The surface this nanobody covers on its target, L-2-amino-thiazoline-4-carboxylic acid hydrolase from the Terrabacteria group, has two parts at the outset. One runs from a loop at Lys71 into a helix bearing Pro73, Ile74, Gln76 and Ala77. The other is an acidic, methionine-rich stretch near the N-terminus. All structures and binding effects here are computed estimates that only experiments could confirm.

Target: MAEDMTDKMADKMADQMAEQMADQMADQMADQMTDQMADQMTEQTVKEMAEQKENKPRSRHSIVTNEPSIKNPIIQAVRGQLEQRAAWLYLLCDEAGKRGLEWKDFGSAAIKRCGLSQGNDLIKTGGTNSLTGLRKTLFTKPAQWVFEMKIRKSTDKVLAIDFHYCPLVKAWQKAGCTDEEIADLCDIAMCGDHGIGEAYGGKLKLLKSIAKGDEVCRLYYYK

Starting nanobody: EVQLQESGGGLVQAGGSLRLSCAASGSININYLMGWYRQAPGKQREVVAVIDYGGNAYYVDSVKGRFTISRDNAKNTVYLQMNSLKPEDTAVYYCNVINIQKLRRNEWGKGTLVTVSS

Computed backbone of the complex, before any changes:
């Protein structure tokens, strides 16, 4: 009798945890990509890009290491969605460069605008521009599992987070990008995070970067 | 909105194979992550495999290389091919679906029992 009730409580708790993770991930994913963009990128397209990159000479040593420790299949599926978005960023920048555009400036300007808009939406959602509000709205538990985050400090005026894994960098590694390309693409992607920090009335410093050979990405928001 | 029906469980000897089916009624689109879960006696329910709309499959390490999740969009059905079955695979297997945009899953069904004898 008591063991049966304990088993039912544990089963209910497991279901509630899976449902909470699923619910929280939908909000974050809806903010980061649209159905149309996700629909246009397939696993086959990512594989074809990697095969084309394999014909290029590569350095036999790379300073970028980026391996996840969490293996939950739902987390891996969410990472797959972020990898598709990262592939879009790379392809757009690559095509812009082929057309003679300053693709770093082009990409940085675009992603900064996205980050400003996202930050304003997060403020509306959380009802506050405090950095504690930023943590609660953007750096939710699902996001922490996906990027393997560790919160170092969280106050209304300071938010410090280490990311131990980056799905965006993983997508660029799979695509065969060089260390220099990965660092440049990360700089562009970070313009979004800078834009979010600016929307909150603060600033962001990137103190460490996986894309540049560090063990973590160390983000420091302050007001 | 999406109703799910599991089938295909049974008793099988170690080393054998079974194929589970999960028939879905209703529309399945890019927003759905479909999956198989299992609950062994005295254990918590765990995810076994998931497949997204694009056909990308993800597995727990203990079943990689032995289990294959697949989908047939024409039949609106998801399969779990279980090969090289071990006694530790004995469990009730459940199908479920997560709407990635809303991050909501269906209610759990009764599941289908898989028993692997040594």

Numbering is sequential along each chain, not an antibody scheme. Mutations are always in the binder.

## Step 1: Positions 31, 58 and 59

Asn31His/Tyr58Phe/Tyr59Asn is predicted to destabilize the complex. Tyr58 in CDR2 lies against target Pro73, Gln76 and Ala77, while Tyr59 and CDR1's Asn31 only graze the target. The variant has no reliable pose. Losing the Tyr58 hydroxyl or the Tyr59 ring could matter, but the mutations cannot be separated.

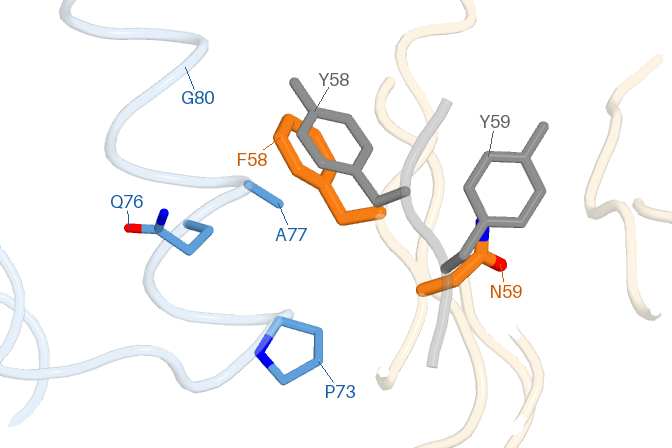
Tyr58Phe/Tyr59Asn near Pro73, Gln76 and Ala77, with old side chains gray, new ones orange and target residues blue. Here and below, any dashes link polar atoms that lie close in one sampled model; a bond that most other predictions lack is treated as absent in the text.

## Step 2: Position 30

Carrying Ile30Gly, the binder is about unchanged in predicted binding. Ile30 in CDR1 rests on target Asp35, Ala38 and Asp39, whereas glycine makes no lasting contact. The pose shifts, and binder Leu103 leaves target Ala22. A hydrophobic side chain probably gains little from that acidic patch. The starting design remains the running best.

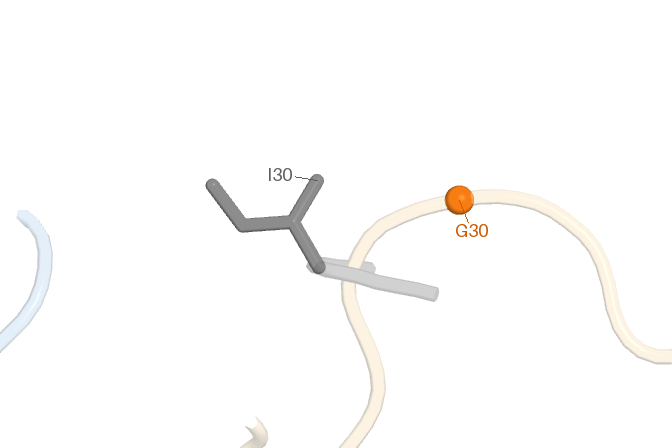
Ile30Gly, with the old binder laid onto the new pose and no target residue close enough to draw.

## Step 3: Positions 58, 59 and 103

With Tyr58His/Tyr59Met/Leu103Asn installed, the nanobody is expected to be a far inferior binder. Leu103 in CDR3 sits against target Ala22, Gln24 and Met25. Asparagine there and histidine at 58 make two packing positions more polar, which may be why no dependable pose emerges.

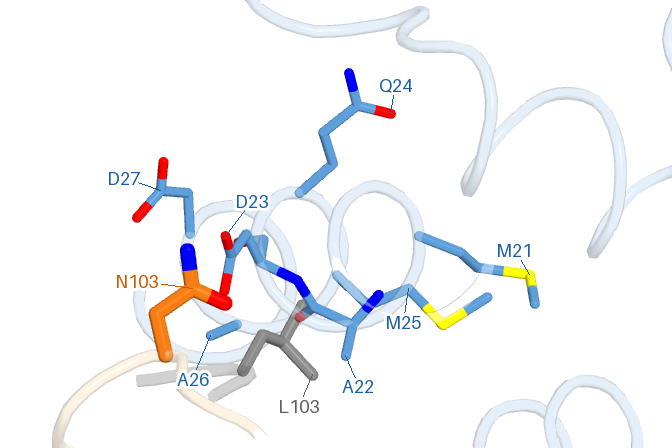
Leu103Asn laid onto the earlier pose, near target Ala22, Gln24 and Met25.

## Step 4: Positions 31, 53 and 103

Under Asn31Lys/Tyr53Arg/Leu103Val, the modelled interaction is strongly disfavoured. Asn31 and CDR2's Tyr53 skim target Asp35 and Asp39 respectively, so positive charges look reasonable, yet the variant cannot be placed confidently. Valine also shortens the reach of position 103, which could outweigh any attraction.

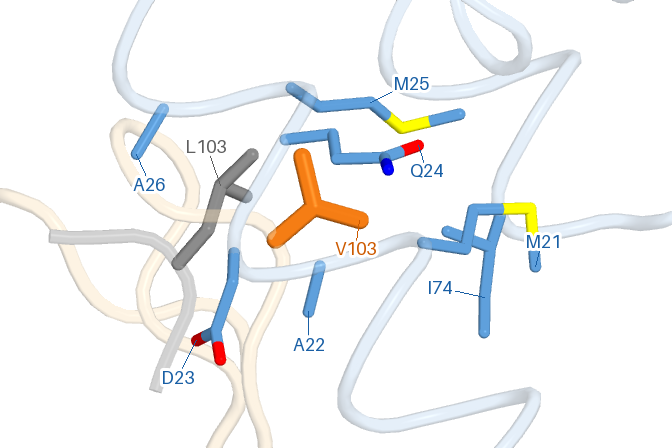
Leu103Val laid onto the earlier pose, near target Ala22, Met25 and Ile74.

## Step 5: Positions 31, 33 and 103

Predicted binding with Asn31Asp/Leu33Arg/Leu103Phe worsens sharply, and the pose becomes uncertain. Leu33 in CDR1 covers target Ala77, whose methyl group offers nothing to an arginine's charge. Asp31 could also repel target Asp35. Against that background, the effect of phenylalanine cannot be read.

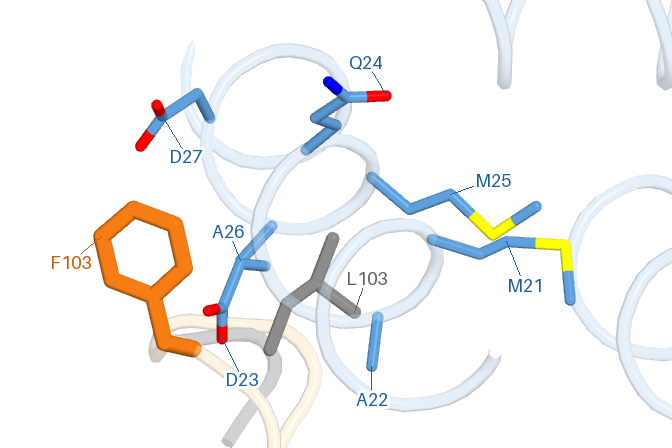
Leu103Phe laid onto the earlier pose, near target Ala22, Gln24 and Met25.

## Step 6: Positions 102, 103 and 105

If Lys102Thr/Leu103Phe/Arg105Pro were made, binding would be expected to improve. The pose shifts, and Phe103 keeps target Met25 while reaching Met29, Val78 and Pro142. Pro105 trades arginine's salt bridge with target Glu19 for packing against Gln24, and Thr102 gives up lysine's faint contact with Asp23.

An aromatic ring meeting several nonpolar side chains is a plausible source of the gain, though proline may also stiffen CDR3. All three mutations enter the running best.

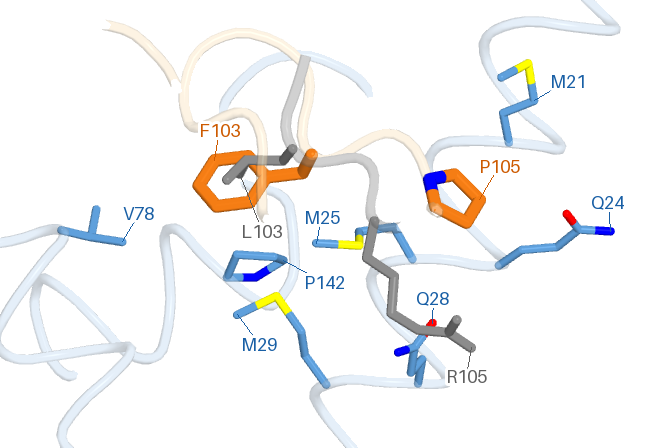
Leu103Phe/Arg105Pro, with the old binder laid onto the new pose, near target Gln24, Met25, Met29, Val78 and Pro142.

## Step 7: Position 50

Val50Arg is computed to destabilize the complex severely. Val50 in CDR2 nestles against target Pro73 and Ile74, and with arginine no credible pose remains. This single mutation suggests that the spot has neither room for a long side chain nor a partner for its charge.

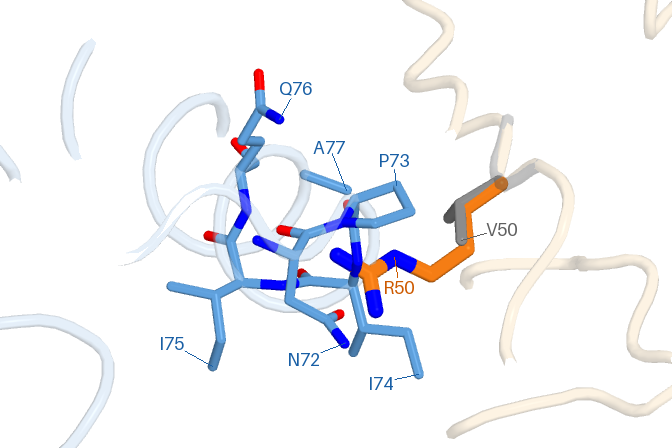
Val50Arg laid onto the earlier pose, near target Pro73 and Ile74.

## Step 8: Position 52

Carrying Asp52Phe, the binder is greatly impaired in predicted binding. Asp52 in CDR2 hydrogen-bonds to target Gln81. Phenylalanine cannot replace that bond and adds considerable bulk, and either change could explain why the pose is no longer well defined.

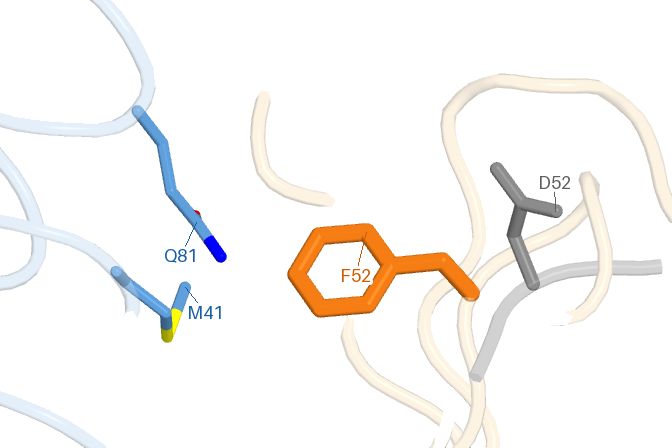
Asp52Phe near target Met41 and Gln81.

## Step 9: Positions 58, 103 and 105

With Tyr58Thr/Phe103Leu/Pro105Leu installed, the model gives a much poorer binder with no settled pose. Two aromatic rings go at once, one from target Pro73, Gln76 and Ala77, the other from the cluster around Val78. Smaller side chains probably cover both areas less well, and replacing the proline beside target Gln24 may loosen CDR3.

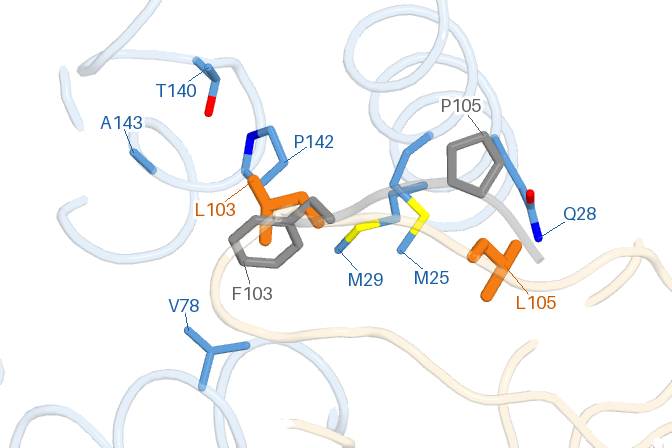
Phe103Leu/Pro105Leu laid onto the earlier pose, near target Met25, Met29, Val78 and Pro142.

## Step 10: Position 59

Under Tyr59Val, the predicted interaction is heavily disfavoured, with no trustworthy pose. Tyr59 only brushes target Pro73 and Gln76, so its contacts do not explain the loss. It may instead support the strand that presents Tyr58.

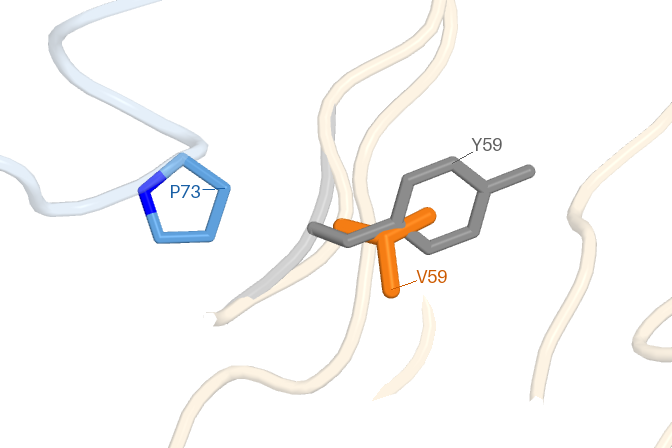
Tyr59Val laid onto the earlier pose, near target Pro73.

## Step 11: Positions 30, 34 and 106

Computed binding with Ile30Gly/Met34Val/Asn106Gly improves. Ile30 has no stable contact by now, and Gly30 just reaches target Gln81. Position 34 in CDR1 makes no lasting contact either way, and Gly106 in CDR3 drops a light touch on target Gln28.

The pose is different, however, with Phe103 now against target Ile74, Ile75, Val78, Pro142 and Trp145. The mutations may act indirectly by letting the loops resettle. Ile30Gly alone was neutral in the starting design, so it cannot simply take the credit. All three are carried forward.

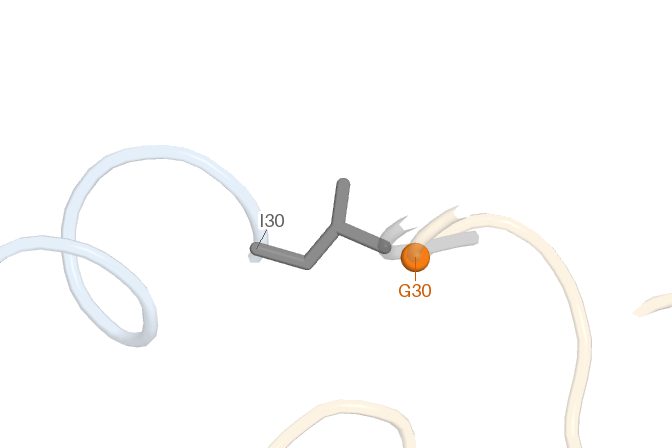
Ile30Gly, with the old binder laid onto the new pose and no target residue within drawing range.

## Step 12: Positions 31, 96 and 103

If Asn31Thr/Asn96Leu/Phe103Ile were made, binding would be predicted to suffer badly. The variant has no convincing pose. Neither Asn31 nor CDR3's Asn96 holds onto the target, which points toward position 103: isoleucine is hydrophobic but may not fill the ring's place between target Ile74 and Trp145. Indirect effects of the other two remain possible.

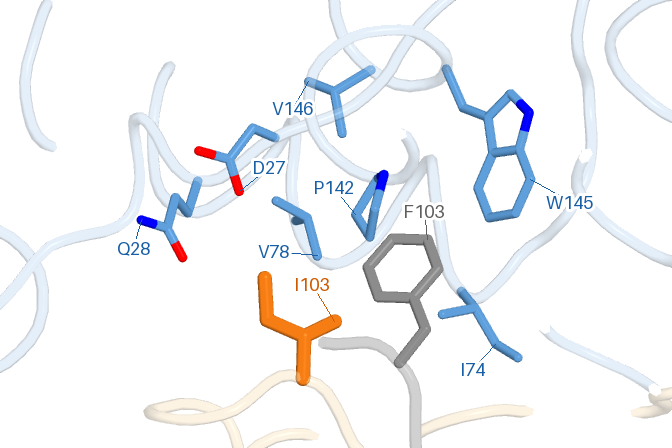
Phe103Ile laid onto the earlier pose, near target Ile74, Val78, Pro142 and Trp145.

## Step 13: Positions 53, 96 and 104

Tyr53Glu/Asn96Ile/Arg104Lys greatly destabilizes the modelled complex. None of the original residues contacts the target steadily, and in the variant's different pose only Lys104 in CDR3 grazes it, at Asp27. The contacts leave this loss unexplained.

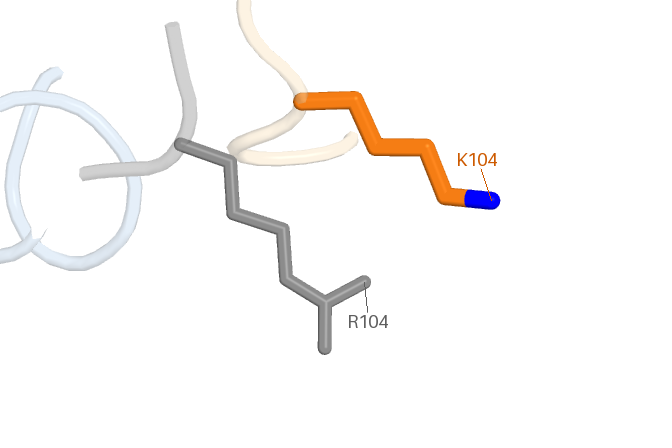
Arg104Lys, with the old binder laid onto the new pose and no target residue near enough to show.

## Step 14: Positions 30, 58 and 106

Carrying Gly30Arg/Tyr58Arg/Gly106Ala, the binder is expected to be markedly impaired, and its placement is unreliable. Arginine replaces the flat ring over target Pro73, Gln76 and Ala77 with a flexible, charged chain. Both glycines make little or no contact, but replacing them may restrict backbone shapes that the pose needs.

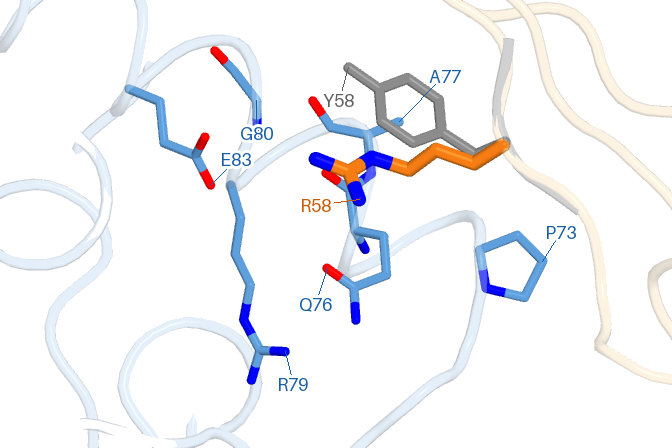
Tyr58Arg laid onto the earlier pose, near target Pro73, Gln76 and Ala77.

## Step 15: Position 101

With Gln101Lys installed, the nanobody is predicted to be a superior binder. Gln101 in CDR3 lightly touches target Thr140 and Pro142, while lysine skims only Pro142 in a changed pose. These contacts do not account for the gain, though longer-range attraction to the acidic target might contribute. Lys101 joins the running best.

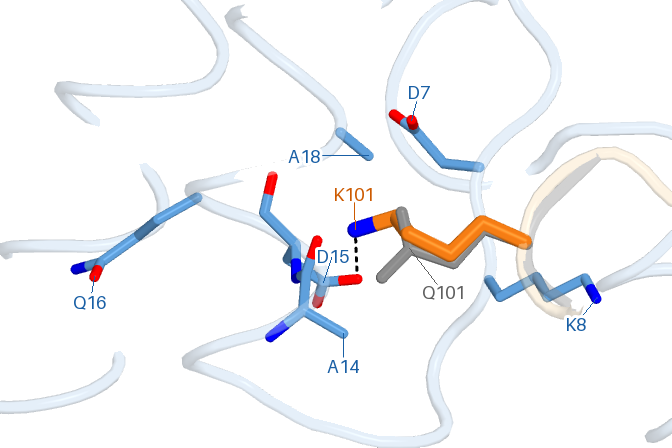
Gln101Lys, with the old binder laid onto the new pose, shown with target Asp7, Asp15 and Gln16.

## Step 16: Position 98

Under Ile98Leu, the computed interaction is disfavoured. Ile98 in CDR3 presses against target Ile74, which leucine only just reaches. The pose shifts, bringing binder Tyr37 onto Ile74 but taking Phe103 off target Ile75. The two side chains are isomers, so branching appears to matter more than size here. Ile98 stays.

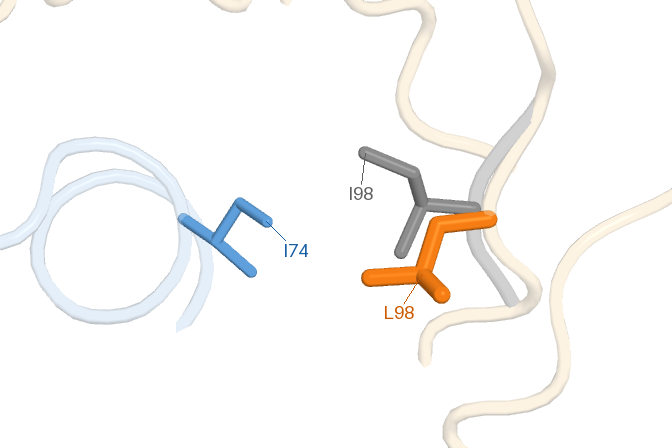
Ile98Leu, with the old binder laid onto the new pose, beside target Ile74.

## The overall best design

The design from step 15 is the best overall, with a confidently modelled interface and far better predicted binding than the start. It carries Ile30Gly/Met34Val/Gln101Lys/Lys102Thr/Leu103Phe/Arg105Pro/Asn106Gly.

Final nanobody: EVQLQESGGGLVQAGGSLRLSCAASGSINGNYLVGWYRQAPGKQREVVAVIDYGGNAYYVDSVKGRFTISRDNAKNTVYLQMNSLKPEDTAVYYCNVINIKTFRPGEWGKGTLVTVSS

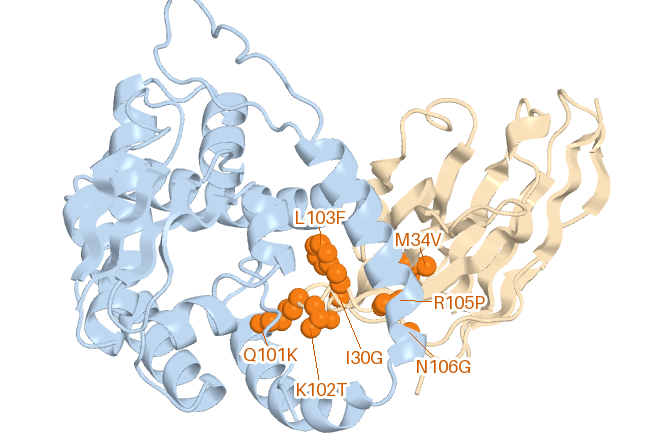
The final complex, with the target pale blue, the binder pale orange and side chains that differ from the start as orange spheres.

## What this target wants

The predictions favor close, mostly hydrophobic packing around the helix that starts at target Pro73. On the binder, compact nonpolar Val47, Val50 and Val60 surround that proline, and the first two share target Ile74 with the β-branched Ile98. Leu33 covers target Ala77, and Ile100 meets Gln81.

Two binder aromatics complete the interface: Tyr58 over target Pro73, Gln76 and Ala77, and Phe103 among Ile74, Ile75, Val78, Pro142 and Trp145. Every variant replacing either ring is predicted to bind worse, though always alongside other mutations. Lysine is favored at 101, while the starting salt bridge to target Glu19 appears dispensable.

The single mutations argue for avoiding a bulky charge at binder position 50, a phenylalanine in place of Asp52, valine in place of Tyr59, and even leucine in place of Ile98.